# Variants of a minibinder against pyrrolidone-carboxylate peptidase

The starting design was an 82-residue helical minibinder with no reliably predicted position on its target, pyrrolidone-carboxylate peptidase from Cyanobacteriota. All structures and outcomes here reflect a prediction model's reading of the interface, and none was measured.

Target sequence: MLLTTFAPWRAHQPSNAADDLVAYLQQQQQIPPGTTVLRHIPVSFELAPIRVMAKLVELRSPMVVCCGMAEGRSHLHLERYGKGKDIALESSLPLAELLVNTHLSGISDDAGTYVCNHLYYRLLEAIAQHRWPVQALFVHIPPLSPATRPIFAHDLALILKRLAVLASRSA

Starting sequence: NDDDDNSGLDEIDKYAKSIARTLLKGLRKHPAAKQTFASVGIDLDAMTVTQFFRAVRSGEPAVSAGLDRYYDAAEAEAMRRQ

The two are predicted to dock like this:
């Protein structure tokens, strides 16, 4: 399984909330075994898909989980759709099952219009066009606080554990 | 055309090769990408999809370095513009 995070969104930001959360899970040894973590994906419409796809080809991974920050949200979200100009491509994953016993997580139907949605759309498009035996998910993570970090860490760790099980079955 | 020859490839390799075609086409559209790969000894315009796929799959150091340098340059440029 490949797990990705973006670089800091703006020059004045020292980090990205999604990258911080993944780093926290690494420190707590809560990243599932057999997961490759690719941090600091470029915040670029053209480069983000290239970097992630190149790594997926190298690893021959059946699963990719991309994480990004969503400043305007209060919940960790699993994104149902990656949206292009005139089409929405849906995740192949059982999103509701991934959320069982999570505390502050939900499903989103709109990943926005920035690099996060574009990366997700390009992955789903490539999977469909090439019949690529890969499942993709985008996870939006809100800004972290001392009160919310342990809650989102619990939720993300649980989701990643379930995704790792699904990835082992698609081999 | 050797780029369409999938003989001897398993299911994952066949799909991965078609994805590598998309990636190589994307990189070729960027003069900055071509220049960065030239700095590590790679001519993206001369590289076939099959050569690129094999290099990516095997973790070939020059291709990996080209991708890393390209990403670093693009990140630095984006930061200067913000």
């Amino acid at each position: 399984m490949l797990l990705t995070t973006f670089a800091p969104w703006r020059a004045h930001q020292p980090s990205n909330a999604a990258d911080d959360l993944v780093a926290y899970l690494q420190q707590q040894q809560q990243i599932p075994p057999g997961t490759t973590v690719l941090r600091h994906i470029p915040v670029s419409f053209e480069l983000a898909p290239i970097r992630v796809m190149a790594k997926l080809v190298e690893l021959r991974s059946p699963m990719v989980v991309c994480c990004g920050m969503a400043e305007g949200r209060s919940h960790l979200h699993l994104e149902r759709y990656g949206k292009g100009k005139d089409i929405a491509l849906e995740s192949s994953l059982p999103l509701a099952e991934l959320l069982v016993n999570t505390h502050l997580s939900g499903i989103s139907d709109d990943a926005g219009t920035y690099v996060c949605n574009h990366l997700y759309y390009r992955l789903l498009e490539a999977i469909a066009q090439h019949r690529w035996p890969v499942q993709a998910l985008f996870v939006h993570i809100p800004p972290l606080s001392p009160a919310t970090r342990p809650i989102f860490a619990h939720d993300l760790a649980l989701i990643l554990k379930r995704l790792a099980v699904l990835a082992s079955r698609s081999a | 055309n050797d780029d369409d020859d999938n003989s001897g490839l398993d299911e994952i390799d066949k799909y991965a090769k078609s994805i590598a075609r998309t990636l190589l086409k994307g990189l070729r559209k960027h003069p900055a990408a071509k220049q960065t790969f030239a700095s590590v000894g790679i001519d993206l315009d001369a590289m076939t999809v099959t050569q690129f796929f094999r290099a990516v799959r095997s973790g070939e150091p020059a291709v990996s370095a080209g991708l890393d340098r390209y990403y670093d340059a693009a990140e630095a440029e984006a930061m200067r513009r913000q």

Each trial mutated the template, meaning the best binder so far, and was compared with it.

Trial 1. Tyrosine 15 to lysine was predicted to boost binding greatly. The binder took up a defined position, with Lys15 in helix 1 lying against target Arg131, Trp132 and Pro133. A slender, flexible chain may have fitted where the ring could not, though there was no reliable earlier pose to compare. The variant became the template.

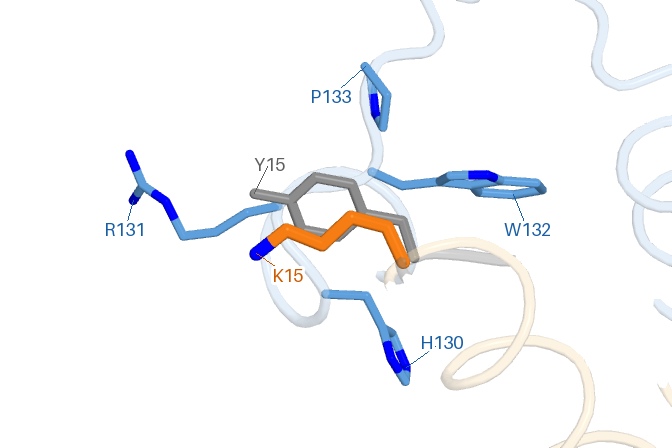
Tyrosine 15 (gray) to lysine (orange), with target His130, Arg131, Trp132 and Pro133 in blue. Throughout, dashed lines are the polar contacts of just the one model drawn; the text counts only contacts that most of the models share.

Trial 2. Aspartate 13 to serine and tyrosine 71 to phenylalanine together were predicted to impair binding. Phe71, in a loop, added target Leu47 and Ile50 to tyrosine's contact with Arg51, but binder positions 13 and 10 both lost salt bridges to target Arg60. Those losses may have outweighed the extra packing, and the pair was dropped.

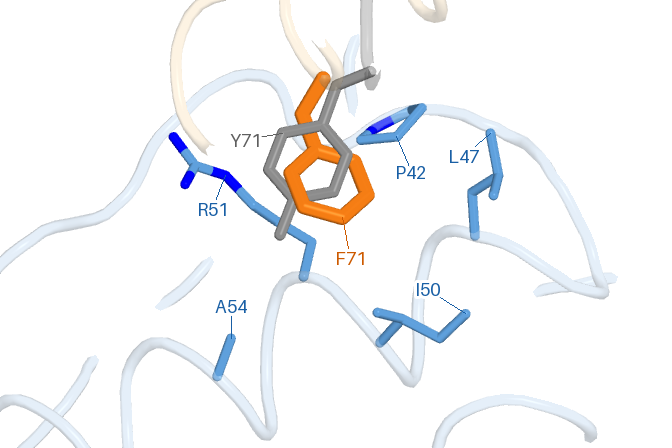
Tyrosine 71 to phenylalanine, with target Leu47, Ile50 and Arg51.

Trial 3. With glycine 59 to aspartate and aspartate 68 to methionine, the design was less likely to bind, by the model. Asp59 brought a negative charge close to target Glu58, while Met68 in helix 4 only grazed target Arg51, formerly a salt-bridge partner. Either change could have been responsible, and neither was kept.

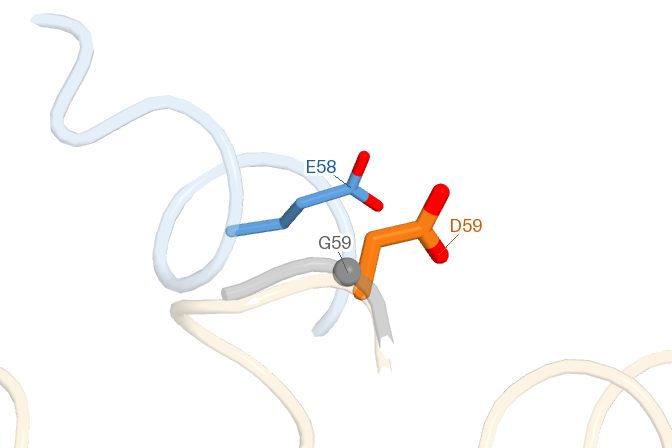
Glycine 59 to aspartate, with target Glu58.

Trial 4. Arginine 57 to tryptophan was predicted to destabilize the complex severely. From helix 3, the arginine had hydrogen-bonded to the backbone of target Glu58 and rested against target Arg60 despite their like charges. With tryptophan, the binder could no longer be placed reliably, perhaps because a rigid ring could not reproduce that bond. Arginine stayed.

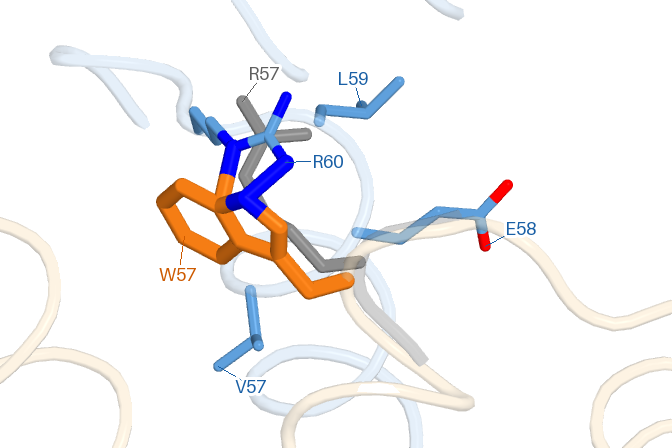
Arginine 57 to tryptophan, with target Val57, Glu58 and Arg60.

Trial 5. Phenylalanine 53 to isoleucine with arginine 57 to tyrosine was predicted to be very harmful, and was discarded. Binder Phe53, also in helix 3, had touched target Val57, but the variant had no dependable pose. Losing the arginine was a plausible cause, given trial 4, although isoleucine may have contributed.

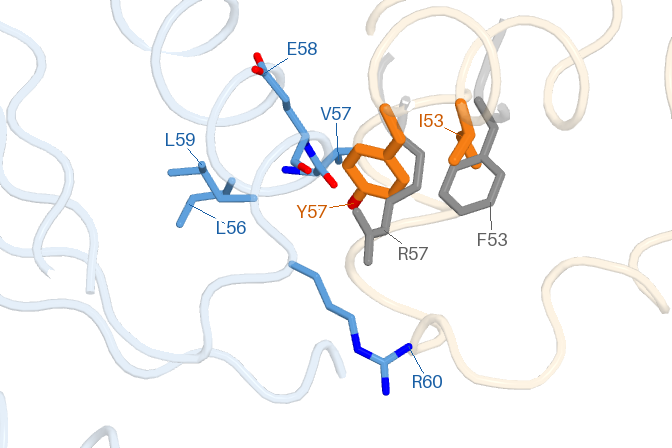
Arginine 57 to tyrosine and phenylalanine 53 to isoleucine, with the binders superimposed beside target Val57, Glu58 and Arg60.

Trial 6. Threonine 22 to methionine and tyrosine 71 to proline were jointly predicted to improve binding. Thr22 in helix 1 had only brushed target His130, whereas the longer, nonpolar methionine reached target Met53. Position 71 shifted from target Arg51 to Pro42, and binder Leu27 met target Ile50. Broader hydrophobic contact probably helped, and both mutations entered the template.

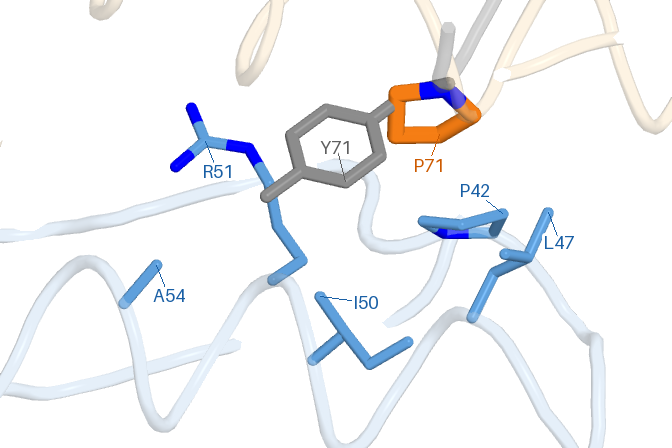
Tyrosine 71 to proline, with target Pro42, Leu47 and Arg51.

Trial 7. Aspartate 72 to serine plus alanine 73 to aspartate was predicted to stabilize the complex. Neither position had held a lasting contact. Now Ser72 touched target Val43, while Asp73 in helix 5 made a backbone-to-backbone hydrogen bond with that valine and further bonds to target Ser44 and the Phe45 backbone. This polar network seemed suited to the target's loop, and both were carried forward.

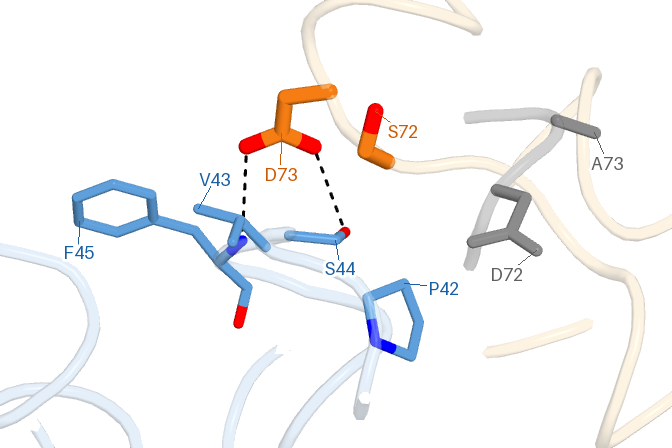
Alanine 73 to aspartate and aspartate 72 to serine, with the binders superimposed beside target Val43, Ser44 and Phe45.

Trial 8. Leucine 23 to proline was predicted to diminish binding sharply. Leucine had covered target Ile50, Met53 and Ala54, but proline reached only Ile50, and binder Lys15 and Ile19 also lost contacts. Lacking a backbone amide hydrogen, proline probably distorted helix 1. The template stood.

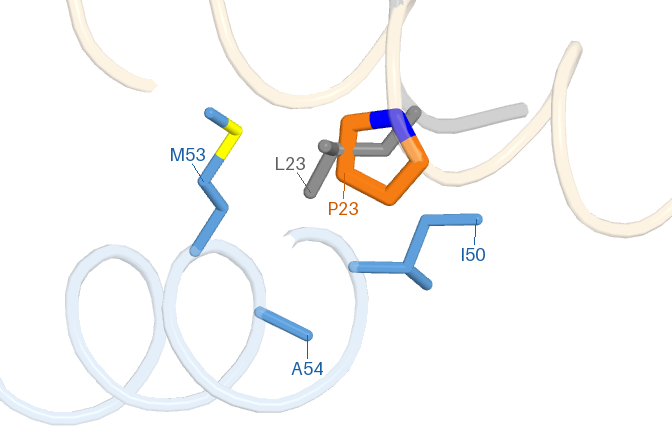
Leucine 23 to proline, with target Ile50, Met53 and Ala54.

Trial 9. Methionine 22 to isoleucine with aspartate 73 to alanine was predicted to be harmful. The shorter, branched Ile22 kept methionine's contact with target His130 but lost Met53, and Ala73 gave up the hydrogen bonds to the target's loop. Either loss could have mattered, and neither mutation was retained.

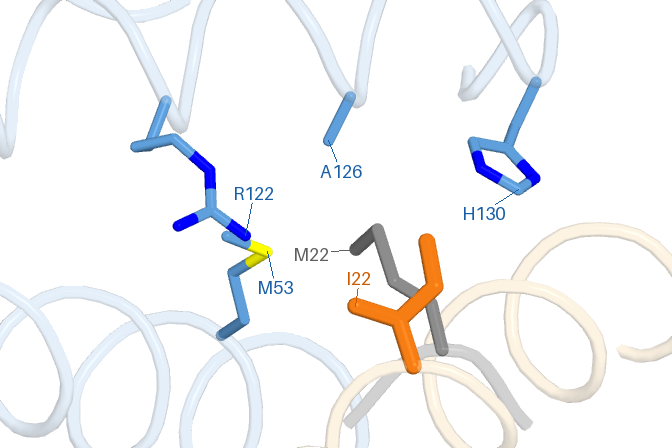
Methionine 22 to isoleucine, with target Met53 and His130.

Trial 10. Tyrosine 70 to leucine and serine 72 to aspartate made the design more likely to bind, by the model, and gave the next template. Leu70 kept only target Leu47, losing tyrosine's hydrogen bonds and its packing with Pro42 and Arg51. In the same binder loop, the restored Asp72 touched target Pro42 as well as Val43, and Pro71 gained target Leu47. The loop may have settled better, but the contacts alone did not explain the gain.

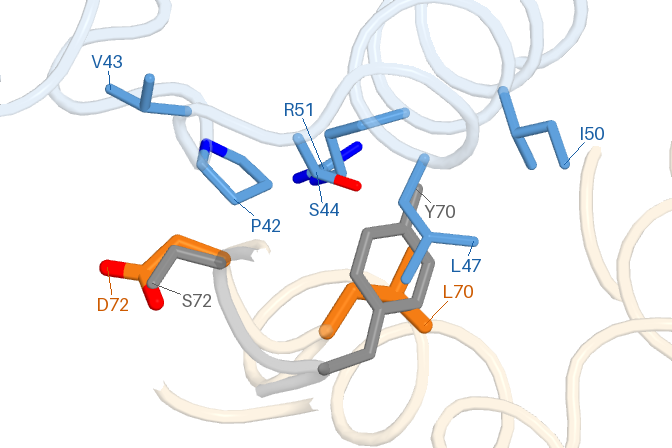
Tyrosine 70 to leucine and serine 72 to aspartate, with target Pro42, Val43, Leu47 and Arg51.

Trial 11. Isoleucine 19 to methionine was predicted to be harmless, with no gain, and the template stayed. Methionine lost target Val57 but still met Met53, Ala126, His130 and Trp132, suggesting that this largely nonpolar patch opposite helix 1 accepted different shapes.

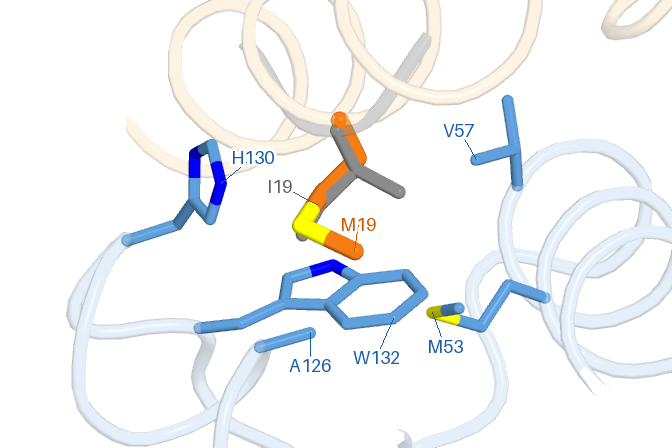
Isoleucine 19 to methionine, with target Met53, Val57 and Trp132.

Trial 12. Phenylalanine 53 to tryptophan and proline 71 to aspartate were predicted to impair binding, and were dropped. Trp53 still touched target Val57, though binder Arg57 no longer did. Asp71 scarcely reached target Leu47, where proline had rested. A charge probably suited that nonpolar surface poorly, but the bulkier tryptophan may have shared the blame.

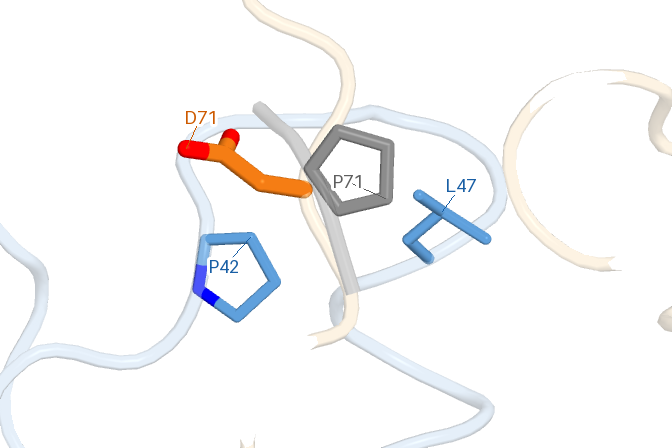
Proline 71 to aspartate, with target Pro42 and Leu47.

Trial 13. Aspartate 10 to glutamate left predicted binding about the same and was not adopted. This loop residue lost its salt bridge to target Arg60, so that bridge appeared dispensable.

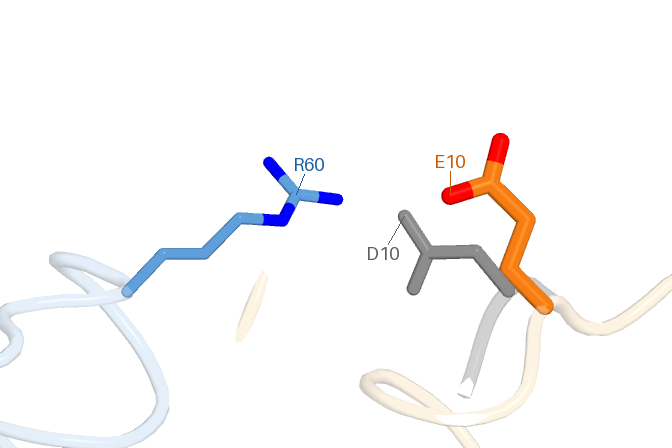
Aspartate 10 to glutamate, with target Arg60.

Trial 14. Isoleucine 12 to glutamate with isoleucine 19 to valine was predicted to be neutral. Glu12 in helix 1 preserved contact with target Arg60 and Pro133 and added a salt bridge to the former, while the smaller Val19 lost target Val57 and Ala126. The effects may have been small or offsetting. The template was unchanged.

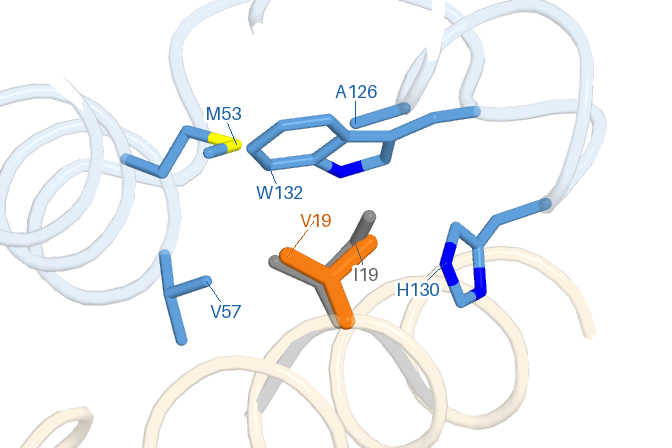
Isoleucine 19 to valine, with target Met53, Val57 and Ala126.

Trial 15. After leucine 23 to glycine and aspartate 72 to asparagine, the design was about as likely to bind, by the model. Gly23 surrendered nearly all of leucine's packing, Asn72 lost target Pro42, and binder Leu70 gained target Arg51. This tolerance suggested that proline's predicted harm in trial 8 came mainly through the backbone. Neither mutation was kept.

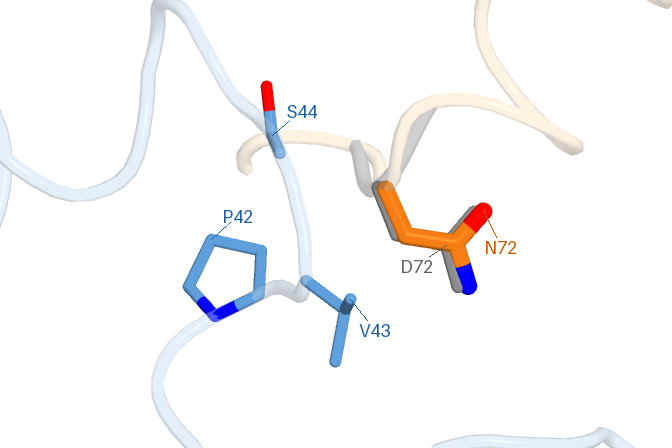
Aspartate 72 to asparagine, with target Pro42, Val43 and Ser44.

Trial 16. Leucine 67 to phenylalanine was predicted neither to boost nor to diminish binding, and leucine stayed. Both side chains lay against target Arg51 and Ala54 from helix 4, which apparently sufficed even though a backbone hydrogen bond to Arg51 disappeared.

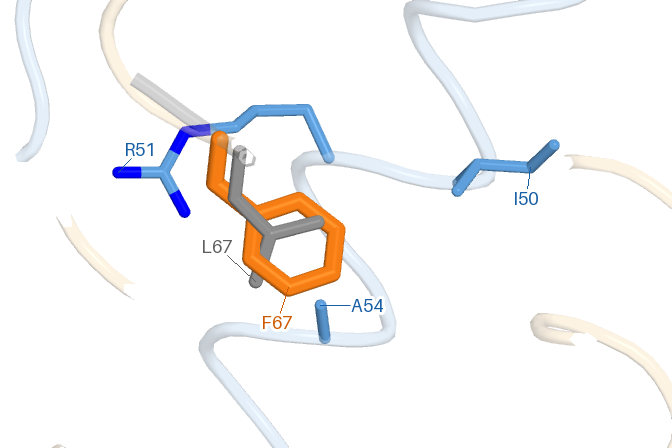
Leucine 67 to phenylalanine, with target Ile50, Arg51 and Ala54.

The best design came from trial 10. It had a confidently predicted interface and was far more likely to bind than the start, by the model, differing from it by Lys15, Met22, Leu70, Pro71 and Asp73.

Final sequence: NDDDDNSGLDEIDKKAKSIARMLLKGLRKHPAAKQTFASVGIDLDAMTVTQFFRAVRSGEPAVSAGLDRLPDDAEAEAMRRQ

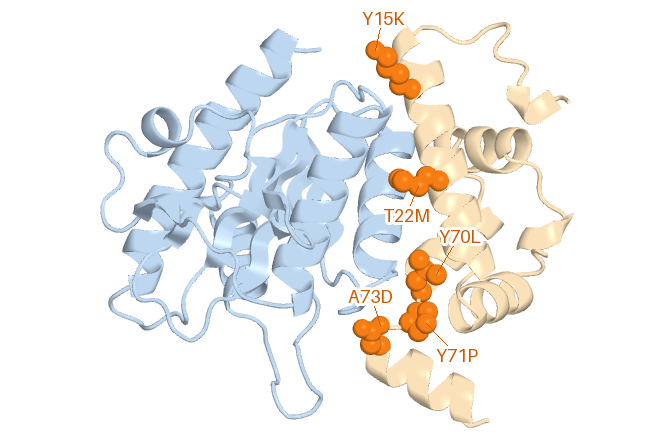
The final complex, with the target pale blue, the binder pale orange and side chains differing from the start as orange spheres.

The predictions most clearly favored two binder residues, each tested alone: lysine over tyrosine at 15, beside target Arg131, and arginine at 57, bonded to the backbone of target Glu58. They accepted different nonpolar side chains at 19, facing target Met53 and Trp132. Paired mutations gave less certain support to a long nonpolar residue at 22 reaching target Met53, leucine and proline at 70 and 71 against target Leu47, aspartate at 73 bonded to the target's Val43 to Phe45 loop, and acids at 13 and 68 opposite target Arg60 and Arg51. The predictions disfavored aromatic rings at 57, proline within helix 1 at 23 and, more tentatively, negative charges at 59 and 71.